The target is proteasome assembly chaperone 4 from Schistosomatidae.

Target sequence: MTEKSDKLSLFDSHQVICDLKEYGVQVNLLFLRLNGCLFVWLGDEKSKLSGLSVCLPSQMSTTHQHSATIYSVTGASRNPFSEYEENLSCKISKRFNCPVFVSISLPYEYVTTWDNINITTQSTFGQKVEHFIFENLSTITI

Starting minibinder: MKKFKFLKKRKKEIEKLIDEAEESDFSDGEKEFIYAVGQFYQFIAYAFFNDDGPFPIKFSEEELEDFLESLIDFLEELLKEFRK

Structure prediction before any mutation:
């Protein structure tokens, strides 16, 4: 079944590195467009999936989106990135009007870094990552 | 012990939950959400099975089983919630 295998291997994917030198970190990104939904993975060299959250645009209310955390690898403890995953998935889902899965599989010390303001740019680590994500998604989803 | 037997079991469980959603009176948005979870399962299974592919995410068998259990639990809770 070459065509079906090729179709699955032809998942519309895009991999890029966000290099945030002012924070001394690199964030590896995977963007995947599936039928009717998006997946965004943020990771490091370990290439793990340590959490997953999702958001769906609400067809019942223009003021609400439905979000949830699906998975955390940390056992009984909630993944500290789950709130950021849900927030990011909702922002992307609202922009592109589709379900969006987000995984932030970064080292736990980045939880406190996420909101750190860079004095020069007046933006946070998370805002810079979000901007980079939206730039790349605009080229993939158009 | 073969990857196919493990994945076939989980595939059947997810397909059953999706079929339940299709036969329900859920809204189009609610059904779309359940379909999206199912589609994501298919991607993860494909990426695991094709470990020499272009995708950077790597699973051990134990990690994949744990993830799929969480995904199925999430689908079950989703169906219960949408039925309220």
């Amino acid at each position: 079944m070459t065509e079906k295998s090729d179709k699955l291997s032809l998942f519309d994917s895009h991999q890029v590195i966000c290099d945030l030198k002012e924070y001394g970190v690199q964030v590896n990104l995977l963007f995947l467009r599936l039928n009717g939904c998006l997946f965004v993975w943020l990771g490091d060299e370990k290439s793990k999936l340590s959490g997953l959250s999702v958001c769906l645009p609400s067809q019942m209310s223009t003021t609400h989106q439905h979000s949830a955390t699906i998975y955390s690898v940390t056992g009984a403890s909630r993944n500290p990135f789950s709130e950021y995953e849900e927030n990011l998935s909702c922002k992307i889902s609202k922009r592109f009007n589709c379900p969006v899965f987000v995984s932030i599989s970064l080292p736990y010390e980045y939880v406190t870094t996420w909101d750190n303001i860079n004095i020069t740019t007046q933006s946070t680590f998370g805002q810079k990552v979000e901007h980079f994500i939206f730039e790349n998604l605009s080229t993939i989803t158009i | 012990m073969k990857k196919f037997k493990f994945l076939k079991k989980r595939k059947k469980e997810i397909e059953k939950l999706i079929d339940e959603a299709e036969e329900s009176d859920f809204s189009d948005g609610e059904k779309e959400f359940i379909y999206a979870v199912g589609q994501f399962y298919q991607f993860i299974a494909y990426a695991f099975f094709n470990d020499d592919g272009p995708f950077p995410i790597k699973f051990s068998e134990e990690e994949l089983e744990d993830f799929l259990e969480s995904l199925i639990d999430f689908l079950e809770e989703l169906l219960k919630e949408f039925r309220k």

Every structure and outcome here is a computer model's prediction about the interface, and none is a laboratory measurement.

What happens with methionine in place of the binder's Phe33 and leucine in place of its Tyr46? Phe33 rests against target Val54 and Leu56, and Tyr46 against target Phe11. The variant ranks about level with the starting design, which stays the running best. Met33 keeps only Leu56, while Leu46 still meets Phe11, so other greasy side chains seem adequate in this pose.

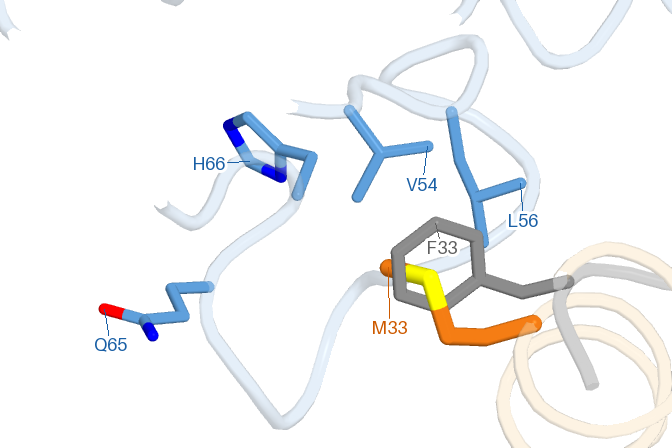
Methionine in place of Phe33 near target Val54 and Leu56, with the old side chain gray, the new one orange and target residues blue. Dashes in these pictures mark polar contacts in a single prediction; a bond that most other predictions lack is treated as absent in the text.

How about valine in place of Ile57 and tyrosine in place of Phe67? Ile57, in the binder's loop, touches target Phe39, Trp41 and Leu49, while Phe67 touches target Leu49, Leu52 and Tyr71. Predicted binding is far worse. Val57 reaches only Trp41, and Tyr67 hydrogen-bonds to the Leu49 backbone but loses Leu52. The new bond probably cannot repay the thinner hydrophobic packing.

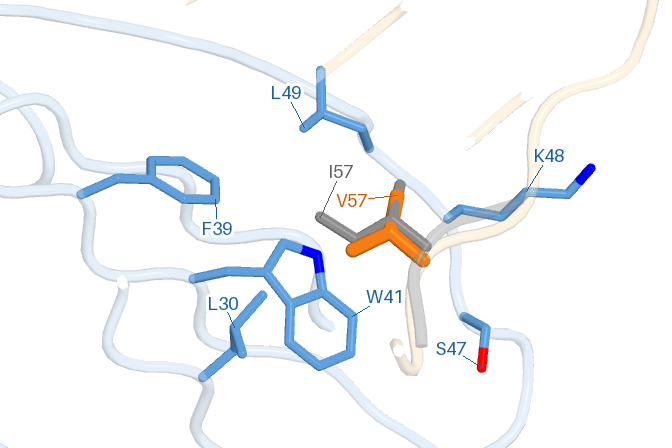
Valine in place of Ile57, with target Phe39, Trp41 and Leu49.

What does methionine in place of Gly29 do, together with asparagine in place of Glu32? On the binder's second helix, Gly29 just grazes target Leu56, and Glu32 lies against target Pro99. This variant is a far better predicted binder and becomes the running best. The pose shifts: Met29 meets target Gln59 and Met60, and Asn32 makes a backbone hydrogen bond to target Asn35. Binder Phe33 trades target Val54 for Cys37 and Met60. The added packing around Met60 may explain the gain, though neither swap can be credited alone.

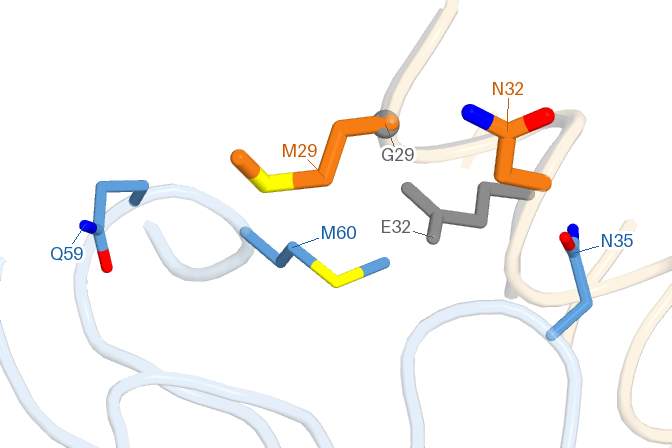
Methionine in place of Gly29 and asparagine in place of Glu32, with the old binder laid onto the new pose beside target Asn35, Gln59 and Met60.

What follows from tyrosine in place of Glu30 and leucine in place of Ala36? Glu30 only skims target Met60, while Ala36 sits against target Asn35 and Cys37. The pair is predicted to impair binding severely. Tyr30 finds no lasting partner, and Leu36 touches target Pro99 instead. The pose moves, costing binder Asn32 its backbone bond and Phe33 its contacts with target Cys37 and Met60. Leucine may be too bulky for so close an approach.

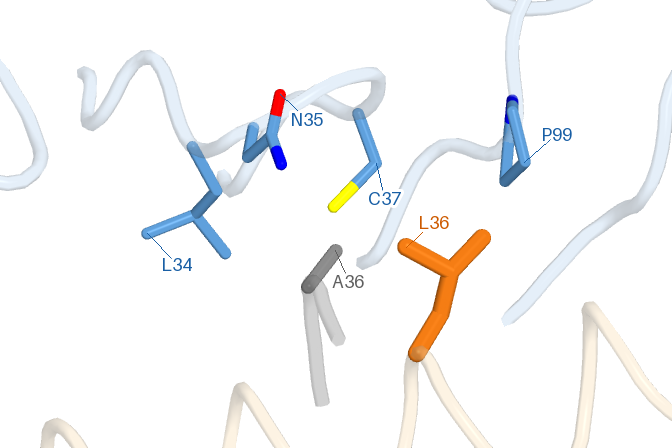
Leucine in place of Ala36, with target Asn35, Cys37 and Pro99.

How does the third helix respond to asparagine in place of Asp66 and alanine in place of Ser70? Asp66 brushes target Tyr71, and Ser70 leans on it. The ranking hardly moves, and the running best stands. Asn66 remains marginal, while Ala70 touches target Ile70 as well as Tyr71. Neither the charge nor the hydroxyl appears essential.

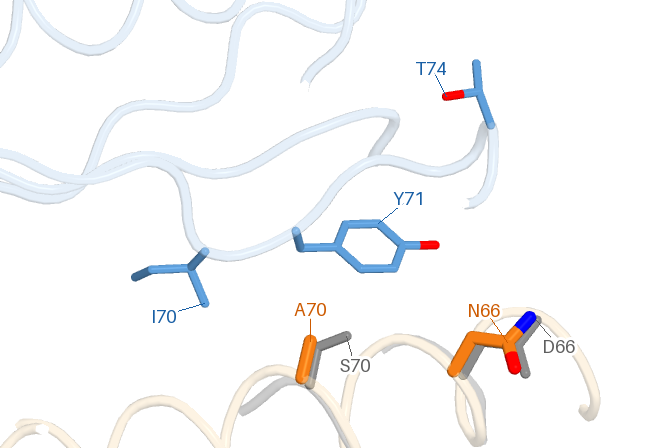
Alanine in place of Ser70 and asparagine in place of Asp66, near target Ile70 and Tyr71.

What about isoleucine in place of Ala45 and tyrosine in place of Phe55? Ala45 has no stable target contact, and Phe55, in the loop, lightly touches target Phe11, Ser13 and Gln15. The variant ranks better and takes over as the running best. Ile45 still has no partner, and Tyr55 adds only a faint touch on target Leu30. The contacts do not explain the gain.

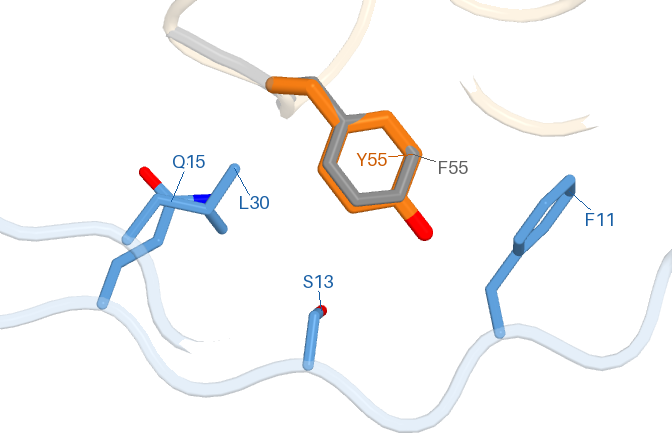
Tyrosine in place of Phe55, with target Phe11, Ser13, Gln15 and Leu30.

What is the effect of alanine in place of Phe33 and leucine in place of Phe67? Phe33 now nestles among target Cys37, Leu56, Met60, Pro99 and Phe101, while Phe67 spans target Leu49, Leu52 and Tyr71. The result is a poorer predicted binder. Ala33 retains only Leu56, Leu67 retains only Tyr71, and binder Asn32 loses its backbone bond. Both smaller side chains likely leave hydrophobic surface uncovered.

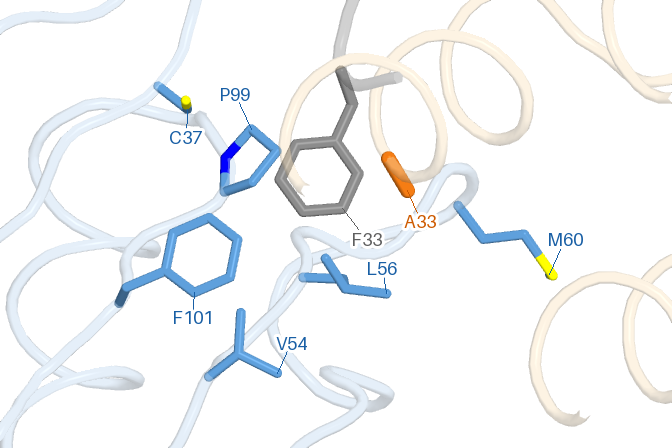
Alanine in place of Phe33, among target Cys37, Leu56, Met60, Pro99 and Phe101.

How does methionine in place of Phe33 fare alongside phenylalanine in place of Gln39? Phe33 fills the target pocket between Cys37 and Met60, while Gln39 touches target Leu34 and Asn35 and hydrogen-bonds to the latter's backbone. This variant ranks worse. Met33 keeps most of the pocket but loses Cys37, and the new ring at 39 keeps only a contact with Asn35, without the bond. Methionine was tolerated at 33 earlier, but in another pose, so either swap could be responsible.

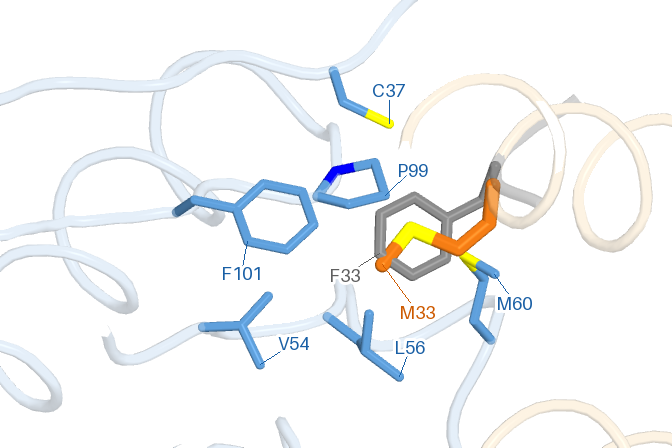
Methionine in place of Phe33, with target Cys37, Leu56, Met60 and Phe101.

What comes of glutamate in place of Lys16 and leucine in place of Phe40? Lys16, on the first helix, makes no regular target contact, whereas Phe40 touches target Leu34, Phe39 and Leu52. Predicted binding is about the same, so neither swap is kept. Glu16 also stays clear of the target. Leu40 holds on to target Phe39 and picks up Phe101, suggesting that this spot can do without an aromatic ring.

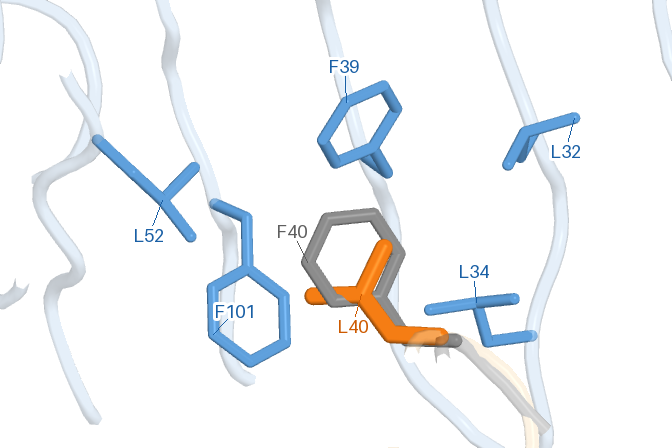
Leucine in place of Phe40, with target Leu34, Phe39, Leu52 and Phe101.

What changes with tryptophan in place of Phe74 and glutamine in place of Glu81? Phe74 lies against target Val54, Ile70 and Phe101, and Glu81 has no steady partner. The variant ranks much like the running best and is set aside. Trp74 touches the same residues, and Gln81 merely brushes target His66. The larger ring seems to fit without adding anything.

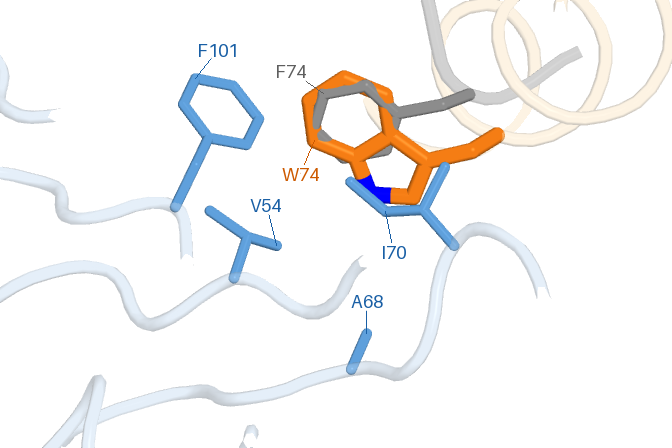
Tryptophan in place of Phe74, with target Val54, Ile70 and Phe101.

What if there is serine in place of both Phe33 and Ala36? Phe33 reaches across the target from Cys37 to Met60, and Ala36 adjoins target Asn35 and Cys37. The design is predicted to bind worse. Ser33 touches only target Leu56, Ser36 meets target Cys37, Pro99 and Phe101, and binder Asn32 loses its backbone bond. Small polar side chains are probably a poor match for this greasy patch.

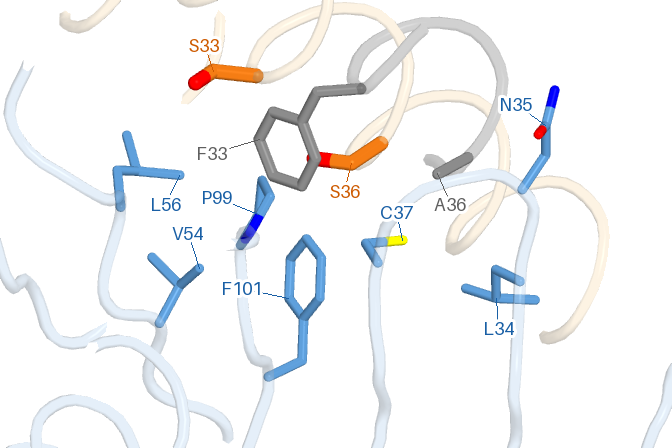
Serine in place of Phe33 and Ala36, near target Cys37, Leu56, Pro99 and Phe101.

Where does glutamate in place of Met29 lead, paired with methionine in place of Gln39? Met29 contacts target Gln59 and Met60, and Gln39 lies along target Leu34 and Asn35, bonding to the Asn35 backbone. The ranking is essentially unchanged, and the running best stays. Glu29 still reaches Met60, and Met39 keeps both neighbors without the bond. That suggests the bond is dispensable, and that position 29 need not be methionine.

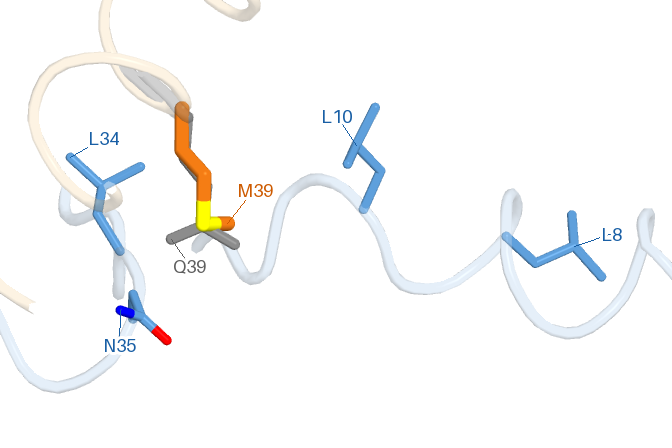
Methionine in place of Gln39, beside target Leu34 and Asn35.

How do histidine in place of Phe33 and methionine in place of Phe67 compare? Phe33 occupies the pocket lined by target Cys37, Leu56, Met60, Pro99 and Phe101, and Phe67 covers target Leu49, Leu52 and Tyr71. Together they are predicted to impair binding. Met67 preserves its position's contacts. His33 keeps Leu56 and hydrogen-bonds to the backbone of target Pro57, but leaves the rest of the pocket, while binder Met29 loses target Met60. The polar ring is the likelier cause.

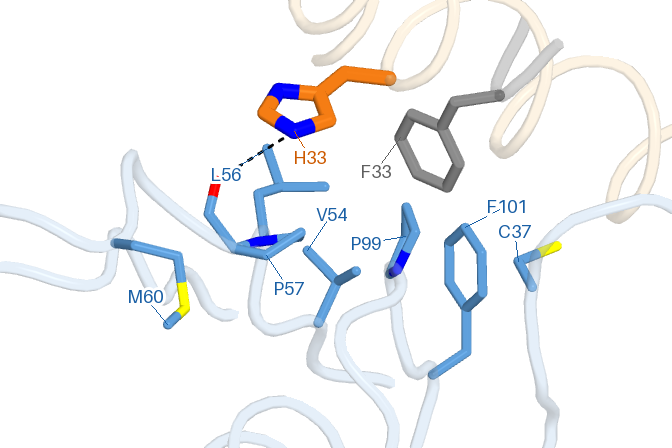
Histidine in place of Phe33, with target Leu56, Pro57 and Met60.

What results from serine in place of Phe43 and alanine in place of Glu63? Phe43 presses against target Phe11, Leu30 and Leu32, and Glu63 forms a salt bridge with target Lys48. The variant ranks below the running best. Ser43 reaches only Phe11, and Ala63 gives up the salt bridge for a glancing contact with target Tyr71. Lost packing, lost charge pairing or both could account for the drop.

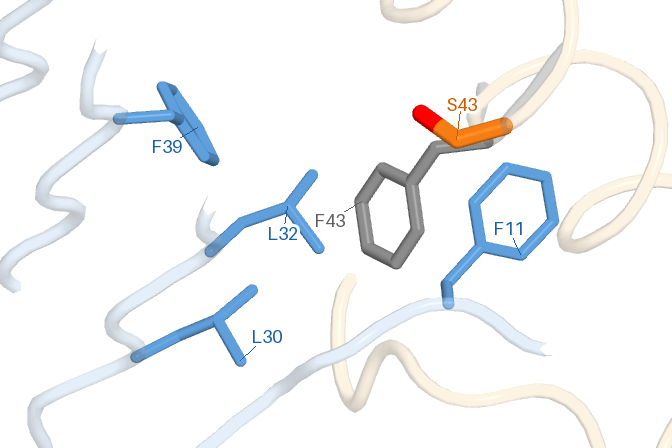
Serine in place of Phe43, with target Phe11, Leu30 and Leu32.

And methionine in place of Phe43, with glutamine in place of Tyr55? Phe43 sits on target Phe11, Leu30 and Leu32, while Tyr55 skims target Phe11, Ser13, Gln15 and Leu30. This is a much poorer predicted binder. Met43 loses Leu30, and Gln55 only grazes Gln15. The two rings may jointly shield the surface around Leu30, though these modest contact changes hardly explain so large a fall.

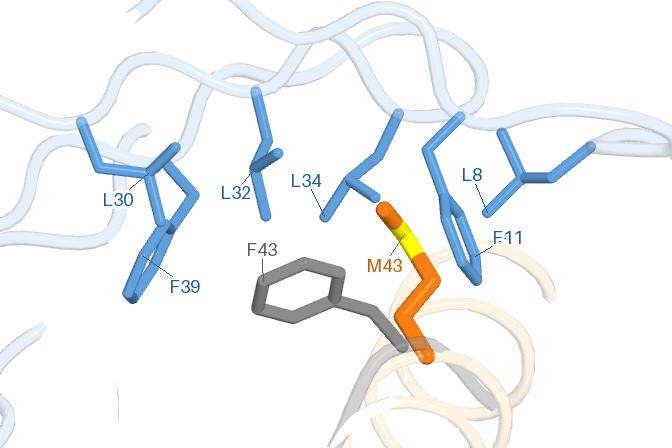
Methionine in place of Phe43, with target Phe11, Leu30 and Leu32.

What do isoleucine in place of Phe33 and lysine in place of Pro56 bring? Phe33 sits in its hydrophobic pocket, while Pro56 touches target Gln15, Leu30 and Trp41 and makes a backbone hydrogen bond to target Ser47. Binding is predicted to worsen. Ile33 misses target Cys37 and Phe101, and binder Asn32 loses its backbone bond. Lys56 adds hydrogen bonds to target Gln15 and Asn28 but loses Leu30. The new bonds apparently cannot offset reduced packing, or perhaps a floppier loop.

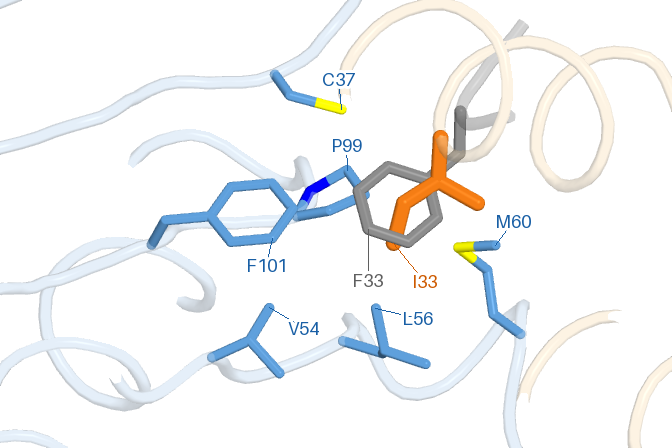
Isoleucine in place of Phe33, with target Cys37, Leu56, Met60, Pro99 and Phe101.

What happens with alanine in place of Val37 and asparagine in place of Gln39? Val37 brushes target Phe101, and Gln39 contacts target Leu34 and Asn35, bonding to the Asn35 backbone. The variant ranks about even and is not carried forward. Ala37 falls out of contact, and Asn39 touches only Leu34. Once again, the hydrogen bond from position 39 looks optional.

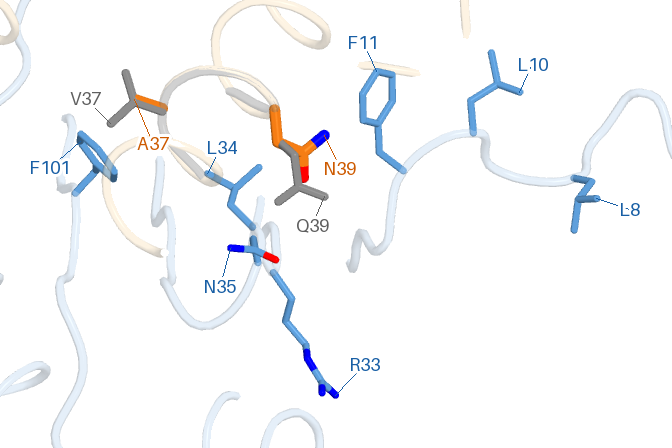
Asparagine in place of Gln39 and alanine in place of Val37, near target Leu34, Asn35 and Phe101.

How about tryptophan in place of Tyr35 and valine in place of Phe82? Tyr35 makes slight contact with target Asn35, and Phe82, near the binder's end, rests on target Met60. The variant ranks far worse. Trp35 lies more firmly against Asn35, but Val82 loses the target, and binder Phe40 and Phe74 lose target Leu34 and Phe101, respectively. Removing a ring from Met60 is a plausible cause, though the bulkier tryptophan may contribute.

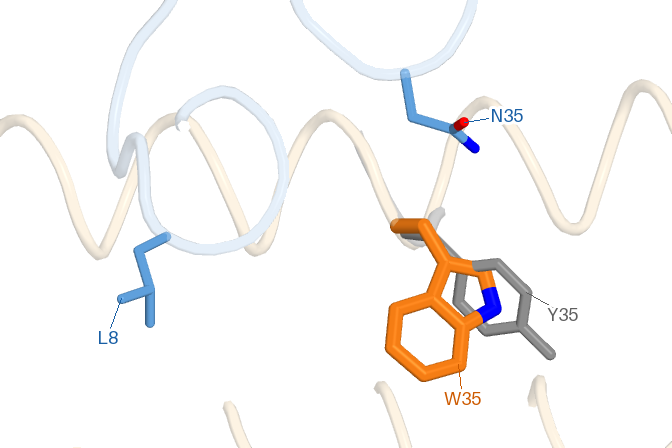
Tryptophan in place of Tyr35, with target Leu8 and Asn35.

The overall best design carries methionine in place of Gly29, asparagine in place of Glu32, isoleucine in place of Ala45 and tyrosine in place of Phe55. It ranks far better than the start, and its interface is predicted with confidence.

Final sequence: MKKFKFLKKRKKEIEKLIDEAEESDFSDMEKNFIYAVGQFYQFIIYAFFNDDGPYPIKFSEEELEDFLESLIDFLEELLKEFRK

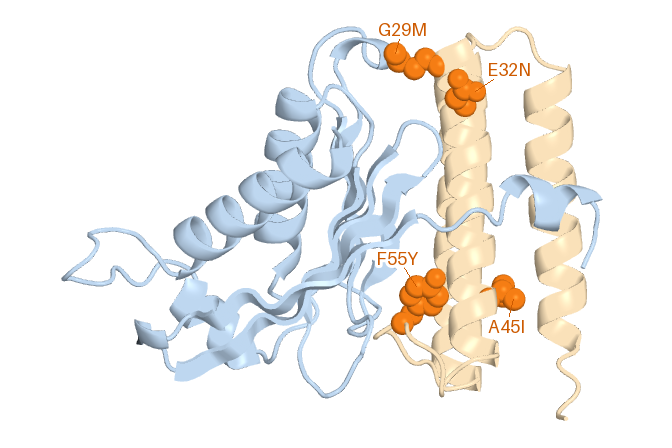
The whole final complex, with the target pale blue, the binder pale orange and the side chains that differ from the start as orange spheres.

The predictions favor broad hydrophobic coverage from the binder's second helix, loop and third helix, although paired swaps leave each position's share uncertain. In the final pose, they favor phenylalanine at binder position 33, filling the pocket of target Cys37, Leu56, Met60, Pro99 and Phe101. Nearby, they favor Met29 and Phe82 against target Met60, Asn32 bonded to target Asn35, and a small residue at 36.

Elsewhere, the favored binder residues are Phe43 and Tyr55 near target Phe11 and Leu30, Pro56 and Ile57 against target Trp41, Phe67 over target Leu49, Leu52 and Tyr71, and Glu63 opposite target Lys48. Ile45 accompanies a gain without a clear role. Binder position 40 accepts leucine and 74 accepts tryptophan, while 37, 66 and 70 tolerate modest changes and 39 accepts methionine or asparagine.

The predictions argue against shrinking the large hydrophobic anchors, putting polar side chains at 33, crowding position 36, or trading hydrophobic packing for extra hydrogen bonds.